Designing a nanobody against a Rhodococcus EthD family reductase

The target is an EthD family reductase from Rhodococcus. The modelled site spans a helical surface, a neighbouring strand and the loops around them.

Target sequence: MYRLVAAYNHPEDPEKFLEHYRNVHSKLALKQQGIRNYEWGVCSTPDGSTPPHFLVAVCDWDSKEAMLADMASPEGQQGAADLENFAQAGVSFDFYEITKDI

Starting nanobody (VHH, 122 residues): QVQLQESGGGLVQPGGSLRLSCAASGFEFMLYDMYWVRQAPEKGLEWVSTIRLFTTITYYKDSVKGRFTVSRDNAKNTLYLQMNSLKPEDAAQYYCARPRYHYGLNYDFDYRGQGTQVTVSS

A model of the two together, with the target as the first chain:
Amino acid sequence: MYRLVAAYNHPEDPEKFLEHYRNVHSKLALKQQGIRNYEWGVCSTPDGSTPPHFLVAVCDWDSKEAMLADMASPEGQQGAADLENFAQAGVSFDFYEITKDI
Amino acid sequence: QVQLQESGGGLVQPGGSLRLSCAASGFEFMLYDMYWVRQAPEKGLEWVSTIRLFTTITYYKDSVKGRFTVSRDNAKNTLYLQMNSLKPEDAAQYYCARPRYHYGLNYDFDYRGQGTQVTVSS
Repeated sequence: MYRLVAAYNHPEDPEKFLEHYRNVHSKLALKQQGIRNYEWGVCSTPDGSTPPHFLVAVCDWDSKEAMLADMASPEGQQGAADLENFAQAGVSFDFYEITKDI
Repeated sequence: QVQLQESGGGLVQPGGSLRLSCAASGFEFMLYDMYWVRQAPEKGLEWVSTIRLFTTITYYKDSVKGRFTVSRDNAKNTLYLQMNSLKPEDAAQYYCARPRYHYGLNYDFDYRGQGTQVTVSS
């Protein structure tokens, strides 16, 4: 299993960001046939302080090769193109092969 | 180690053309937006063009729209800038730059190459 973690920076308008992410962007991700798991959440901290990022999304594929093929598909391209509609504050990506100890 | 190596600069006459290249290594090139920036003598860095990750979406400074074309070859980890109808005001050291975040609109970058010189004179 190959994983992407997408960490979105705090936007100027969090309500507008979340409205678009929930109603548009996340639904585009569900059209990507290579994705095996998709989850996301608005970040918080245990003490209520401001977290480093606003929202984190996690996507899994069967392999790195499956991820690259999915990103090259029309659905993957549409998902990437949508970033300009809400992610103006930036997003960082981490990719890794999952090591499962439990 | 992130490395960016620009090439293709030179001396051209007004109205001439150049094609710049930027060879990238030490990071997953296709996962980043990429920038072209330039610096004329005793001037600050000026943004020229952006090409988005994964797609062919491009943005240009108004003064170069219709004359410059940015492109990328993700299989070769190479960024290109085709510069047509060059003007004396385009003369500068040109740099490719990797943004601090994989995607963002702030033109904030953490790496650039050593640059390639473009000189426009009659």

Numbering runs sequentially along each chain and follows no antibody scheme. All mutations lie in the binder's recognition loops, CDR1 to CDR3. Every structure and effect on binding here is computed, not measured. The starting design is the first lead, and it has no reliable placement on the target.

1. Problem: What happens when H102W and G104L add hydrophobic bulk to CDR3? Solution: The pair is predicted to weaken binding. Neither design docks reliably, so contacts cannot say why.

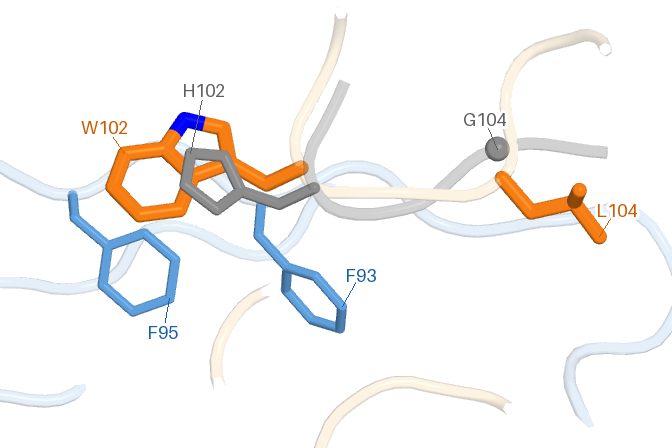
H102W and G104L near target F93 and F95, with the old binder laid onto the new pose, old side chains gray, new ones orange and target residues blue. Dashes in these pictures mark polar contacts in a single prediction; the text counts only contacts that most of the models share.

2. Problem: How does F54Y in CDR2 fare with H102Q in CDR3? Solution: This variant ranks lower than the start. One ring gains a hydroxyl and another gives way to an amide, but without a dependable pose the cause stays open.

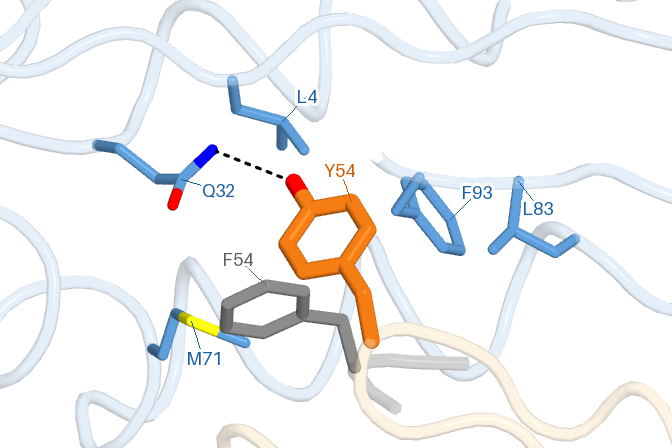
F54Y near target L4, Q32, M71, L83 and F93, with the old binder laid onto the new pose.

3. Problem: What follows from L31M in CDR1 and Y59A in CDR2? Solution: Predicted binding is essentially unchanged. The placement remains uncertain, and neither mutation is kept.

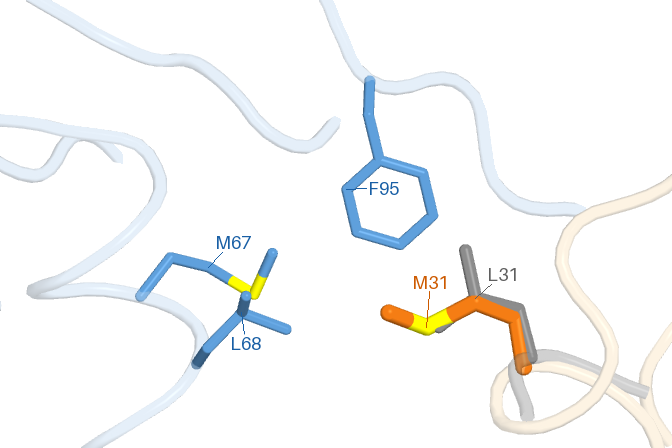
L31M beside target M67, L68 and F95.

4. Problem: What if T56D and I57T make CDR2 more polar? Solution: The variant ranks about level with the start. Neither new residue holds a consistent contact with the target, which may explain the lack of effect. Both are set aside.

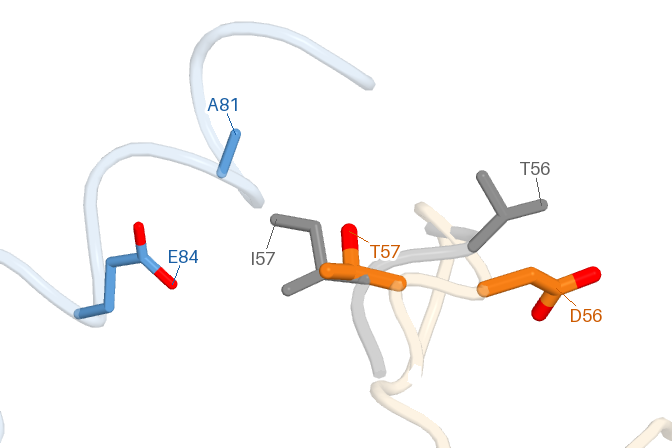
T56D and I57T with target A81 and E84.

5. Problem: What does Y103H, a smaller ring in CDR3, do? Solution: Predicted affinity stays about the same. There is no trustworthy pose to interpret, and the start remains the current lead.

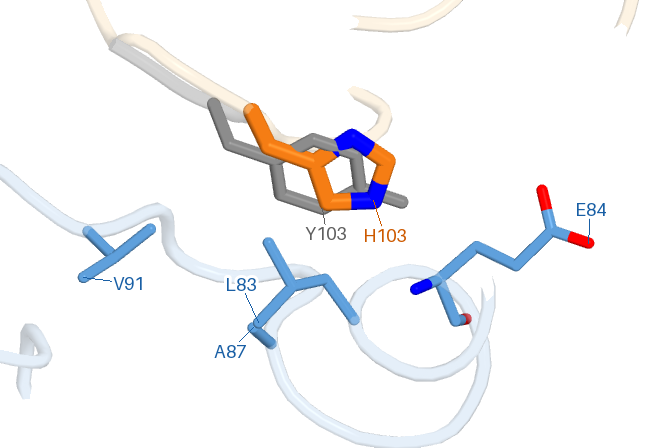
Y103H with target L83, E84, A87 and V91.

6. Problem: How do Y101V and Y103F, replacing two CDR3 tyrosines, compare with the start? Solution: Together they are computed to be roughly neutral, and are not kept. Binder F103 rests against target L83, E84, A87 and V91, with a backbone hydrogen bond to V91. Binder V101 only grazes target N9 and G90 to S92. A gain at one position might be masking a loss at the other.

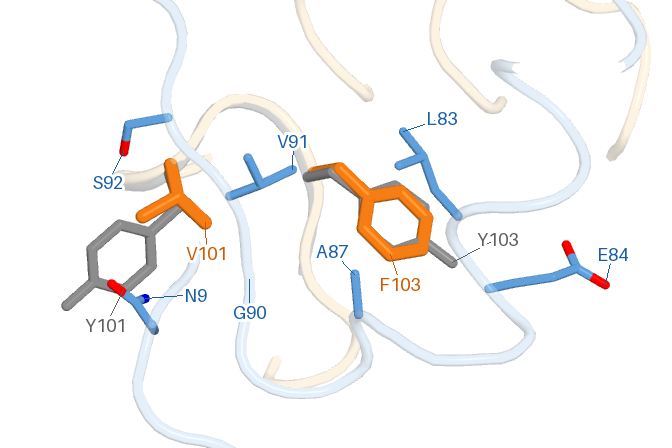
Y101V and Y103F with target N9, L83, E84, A87 and G90 to S92.

7. Problem: What comes of pairing Y103F with G104T in CDR3? Solution: Predicted binding is improved, and this variant becomes the current lead. Where the start has no settled pose, binder F103 now nestles against target L83, E84, A87 and V91, bonding backbone to backbone with V91. Binder T104 hydrogen-bonds to the main chain of target Q88. A phenyl ring plausibly suits this largely nonpolar patch, while threonine supplies a hydroxyl and restrains the loop more than glycine does. Neither mutation can be credited alone.

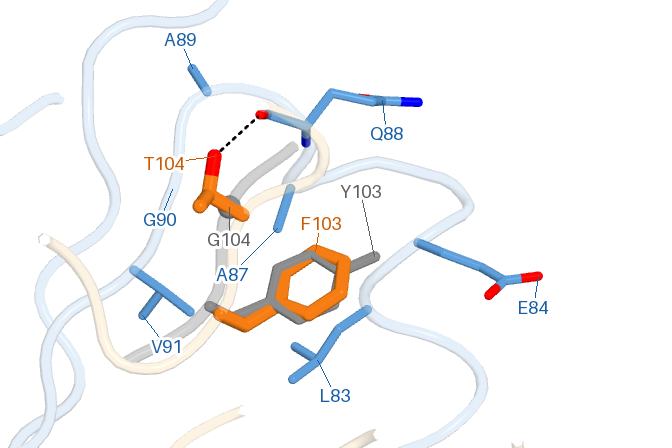
Y103F and G104T with target L83, E84 and A87 to V91.

8. Problem: What is the effect of M30Y in CDR1 with H102L in CDR3? Solution: Predicted affinity decreases sharply. In the current lead, M30 lies against target L68. Binder H102 runs along the target strand, touching S92 and F93 and hydrogen-bonding to the backbones of V91 and F93. The variant has no reliable pose. Leucine lacks histidine's polar atoms, and tyrosine may fit poorly where methionine flexes, so either could be responsible.

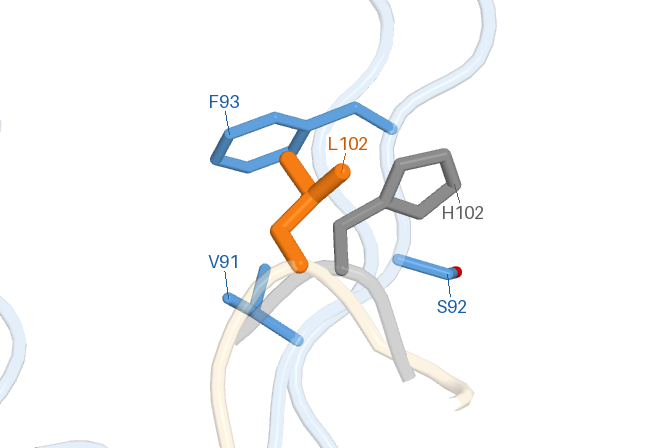
H102L beside target V91, S92 and F93.

9. Problem: How does the design respond to L31W in CDR1 and H102T in CDR3? Solution: Predicted binding is reduced. Binder W31 keeps leucine's contact with target F95 and also reaches M67. Binder T102 retains the backbone bond to target V91 but loses histidine's contacts with S92 and F93. The bond from binder T104 to target Q88 also disappears, as does the packing of binder L105 on target E84. A loosened CDR3 may outweigh the larger ring's added reach.

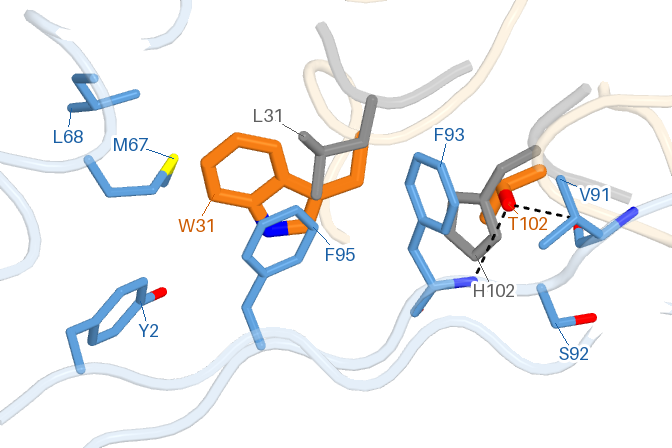
L31W and H102T with target M67, V91, S92, F93 and F95.

10. Problem: What happens when Y101E places an acid in CDR3? Solution: The mutation is computed to be unfavorable. Binder Y101 lies against target loop residues N9 and G90, and with glutamate the placement becomes uncertain. A broad ring probably covers the exposed backbone at a glycine better than a flexible, charged chain can.

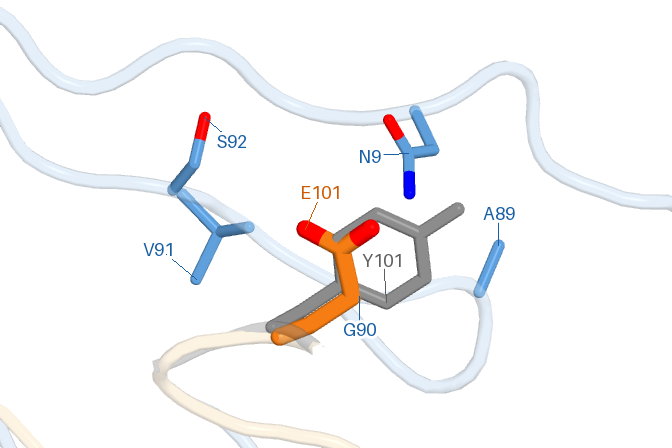
Y101E with target N9 and A89 to S92.

11. Problem: What does H102N do on its own in CDR3? Solution: Predicted binding is about unchanged, so histidine stays. Binder N102 preserves the backbone bond to target V91 but not the contacts with S92 and F93. Binder R52 loses its bond to target A80, and binder F103 loses its packing on target A87 and its bond to V91. A new salt bridge between binder E28 and target K64 may compensate. Histidine's extra contacts therefore appear replaceable.

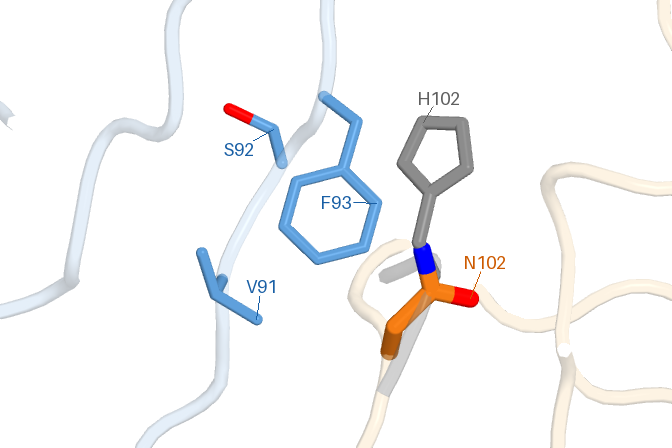
H102N beside target V91, S92 and F93.

12. Problem: How does T55N, exchanging one polar CDR2 residue for another, fare? Solution: It ranks lower than the current lead. Binder T55 only brushes Q77 and A80 on the target helix, yet the variant no longer docks reliably. Such light contacts do not explain the result, though branched threonine might help shape the loop.

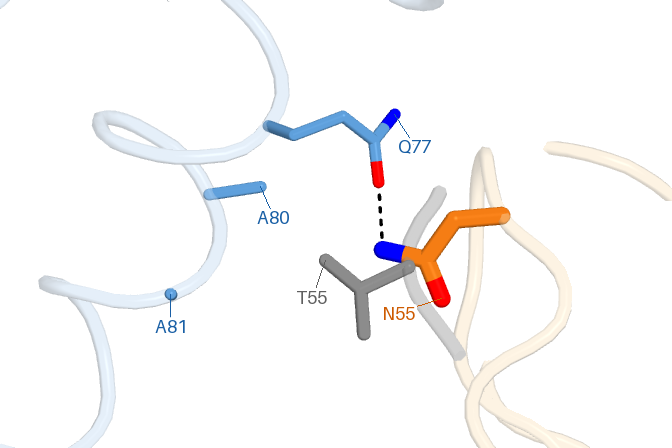
T55N near target Q77, A80 and A81.

13. Problem: What follows from R52L in CDR2 with L105Y in CDR3? Solution: The combination is predicted to weaken binding. Binder R52 forms a salt bridge with target E84 and a hydrogen bond to the backbone of A80, while binder L105 leans on target E84 and Q88. The variant's pose is uncertain. Leucine can make neither of arginine's polar interactions, which is a likely cost, although the bulkier tyrosine may contribute.

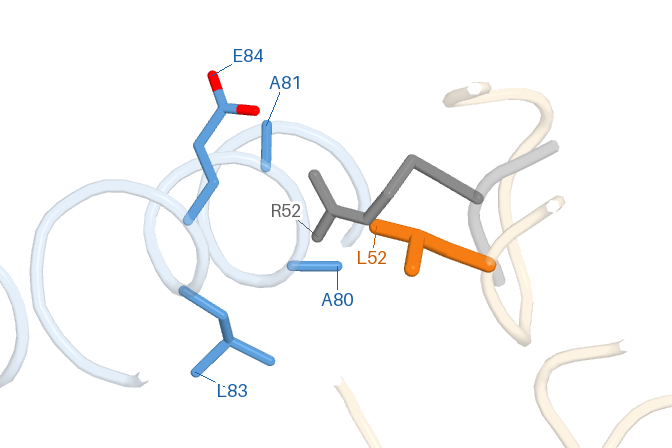
R52L with target A80, A81, L83 and E84.

14. Problem: What if T104H puts a polar ring into CDR3? Solution: Predicted affinity decreases. Binder T104 hydrogen-bonds to the backbone of target Q88, whereas the histidine variant has no dependable placement. Histidine can also form hydrogen bonds, so threonine's compact size and short reach may be what suits this target loop.

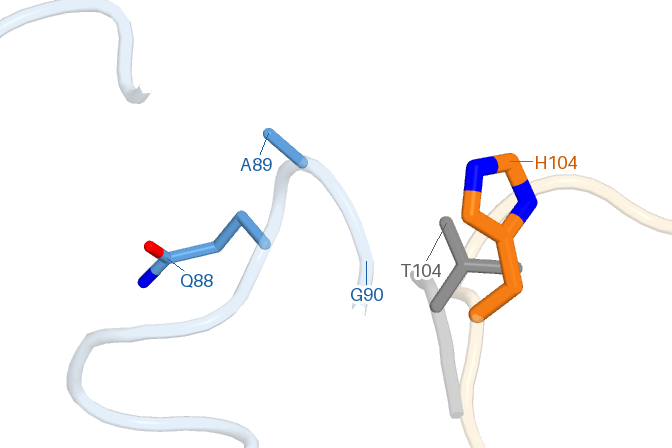
T104H beside target Q88, A89 and G90.

15. Problem: What is the effect of L105S and N106R, further along CDR3? Solution: They are predicted to strengthen binding, and both enter the current lead. Leucine's packing against target E84 and Q88 gives way to a light touch of serine on Q88. Binder R106 skims target Q88 and A89, where asparagine skims only Q88. Elsewhere, binder Y59 now settles against target E84. The smaller serine may let CDR2 approach, but the direct contacts do not explain the gain, and the mutations are not tested separately.

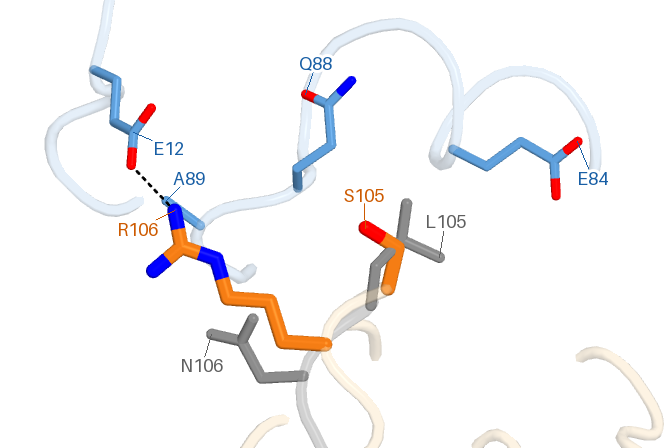
L105S and N106R with target E12, E84, Q88 and A89.

16. Problem: How does I57T in CDR2 fare with T104F in CDR3? Solution: The variant ranks far lower and has no reliable pose. In the current lead, I57 rests on target Q77 and A81, and binder T104 bonds to the backbone of target Q88. Phenylalanine's side chain cannot make that bond, and its bulk recalls T104H. Losing nonpolar surface at binder position 57 may add to the cost.

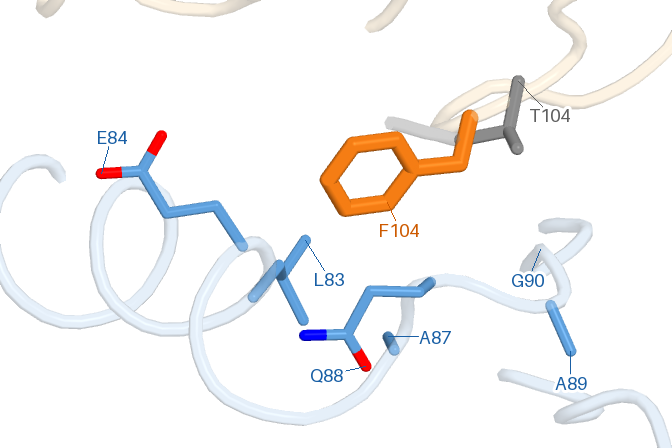
T104F with target L83, E84 and A87 to G90.

17. Problem: What does Y101N, a small neutral amide in CDR3, do? Solution: Predicted binding is greatly reduced. The ring that covers target N9 and G90 is removed, and the placement becomes uncertain. Since glutamate is also computed to be unfavorable here, losing tyrosine's broad surface is a likelier shared cause than charge.

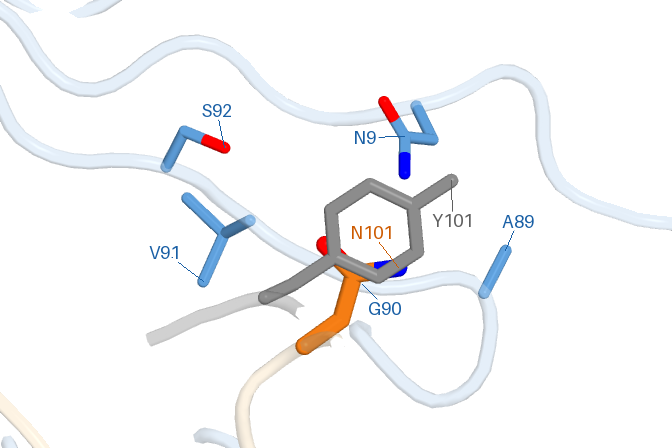
Y101N near target N9 and A89 to S92, with the variant laid onto the earlier design's pose.

18. Problem: What happens when L31V shortens a CDR1 side chain? Solution: Predicted affinity increases, and the variant becomes the current lead. Both leucine and valine sit against target F95, so the contacts do not explain the difference. Compact, beta-branched valine may fit the ring better or steady the loop.

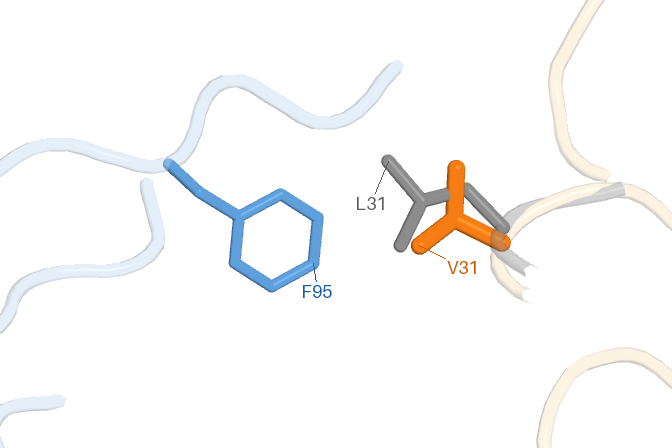
L31V beside target F95.

The best design overall carries L31V, Y103F, G104T, L105S and N106R. It ranks far higher than the start in predicted binding, and its interface is modelled with moderate confidence.

Final sequence: QVQLQESGGGLVQPGGSLRLSCAASGFEFMVYDMYWVRQAPEKGLEWVSTIRLFTTITYYKDSVKGRFTVSRDNAKNTLYLQMNSLKPEDAAQYYCARPRYHFTSRYDFDYRGQGTQVTVSS

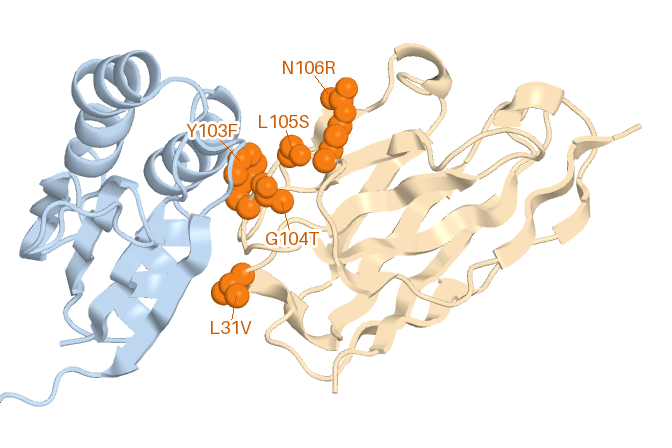
The whole final complex, with the target pale blue, the binder pale orange and side chains that differ from the start as orange spheres.

What, then, does this target want? The predictions favor a CDR3 that follows the target's loop and strand through backbone hydrogen bonds: binder H102 and F103 with target V91, and, in the final model, binder S105 with target Q88. Around these they favor tyrosine at binder position 101, over target N9 and G90, and phenylalanine at binder position 103, against target L83, E84, A87 and V91, together with a compact hydrogen-bonding threonine at binder position 104. Binder position 102 accepts histidine or asparagine, and serine and arginine at 105 and 106 are favored as a pair.

Along the target's helical surface, binder R52 supplies a positive charge for target E84 and bonds to the backbone of A80 and A81. Binder Y59 also meets target E84, while binder T55 and I57 rest on target Q77. Nonpolar side chains cover the remaining patch: binder M30 on target L68, binder L53 on target F93, and binder F54 on target M67, M71 and F95. At binder position 31, also against target F95, valine is preferred to leucine.

The predictions argue most directly against trading binder Y101 for glutamate or asparagine, T104 for histidine, or T55 for asparagine. With less certainty, because these mutations come in pairs, they also disfavor removing the binder's R52, placing large aromatics at its positions 30, 31 or 104, or putting leucine or tryptophan at 102.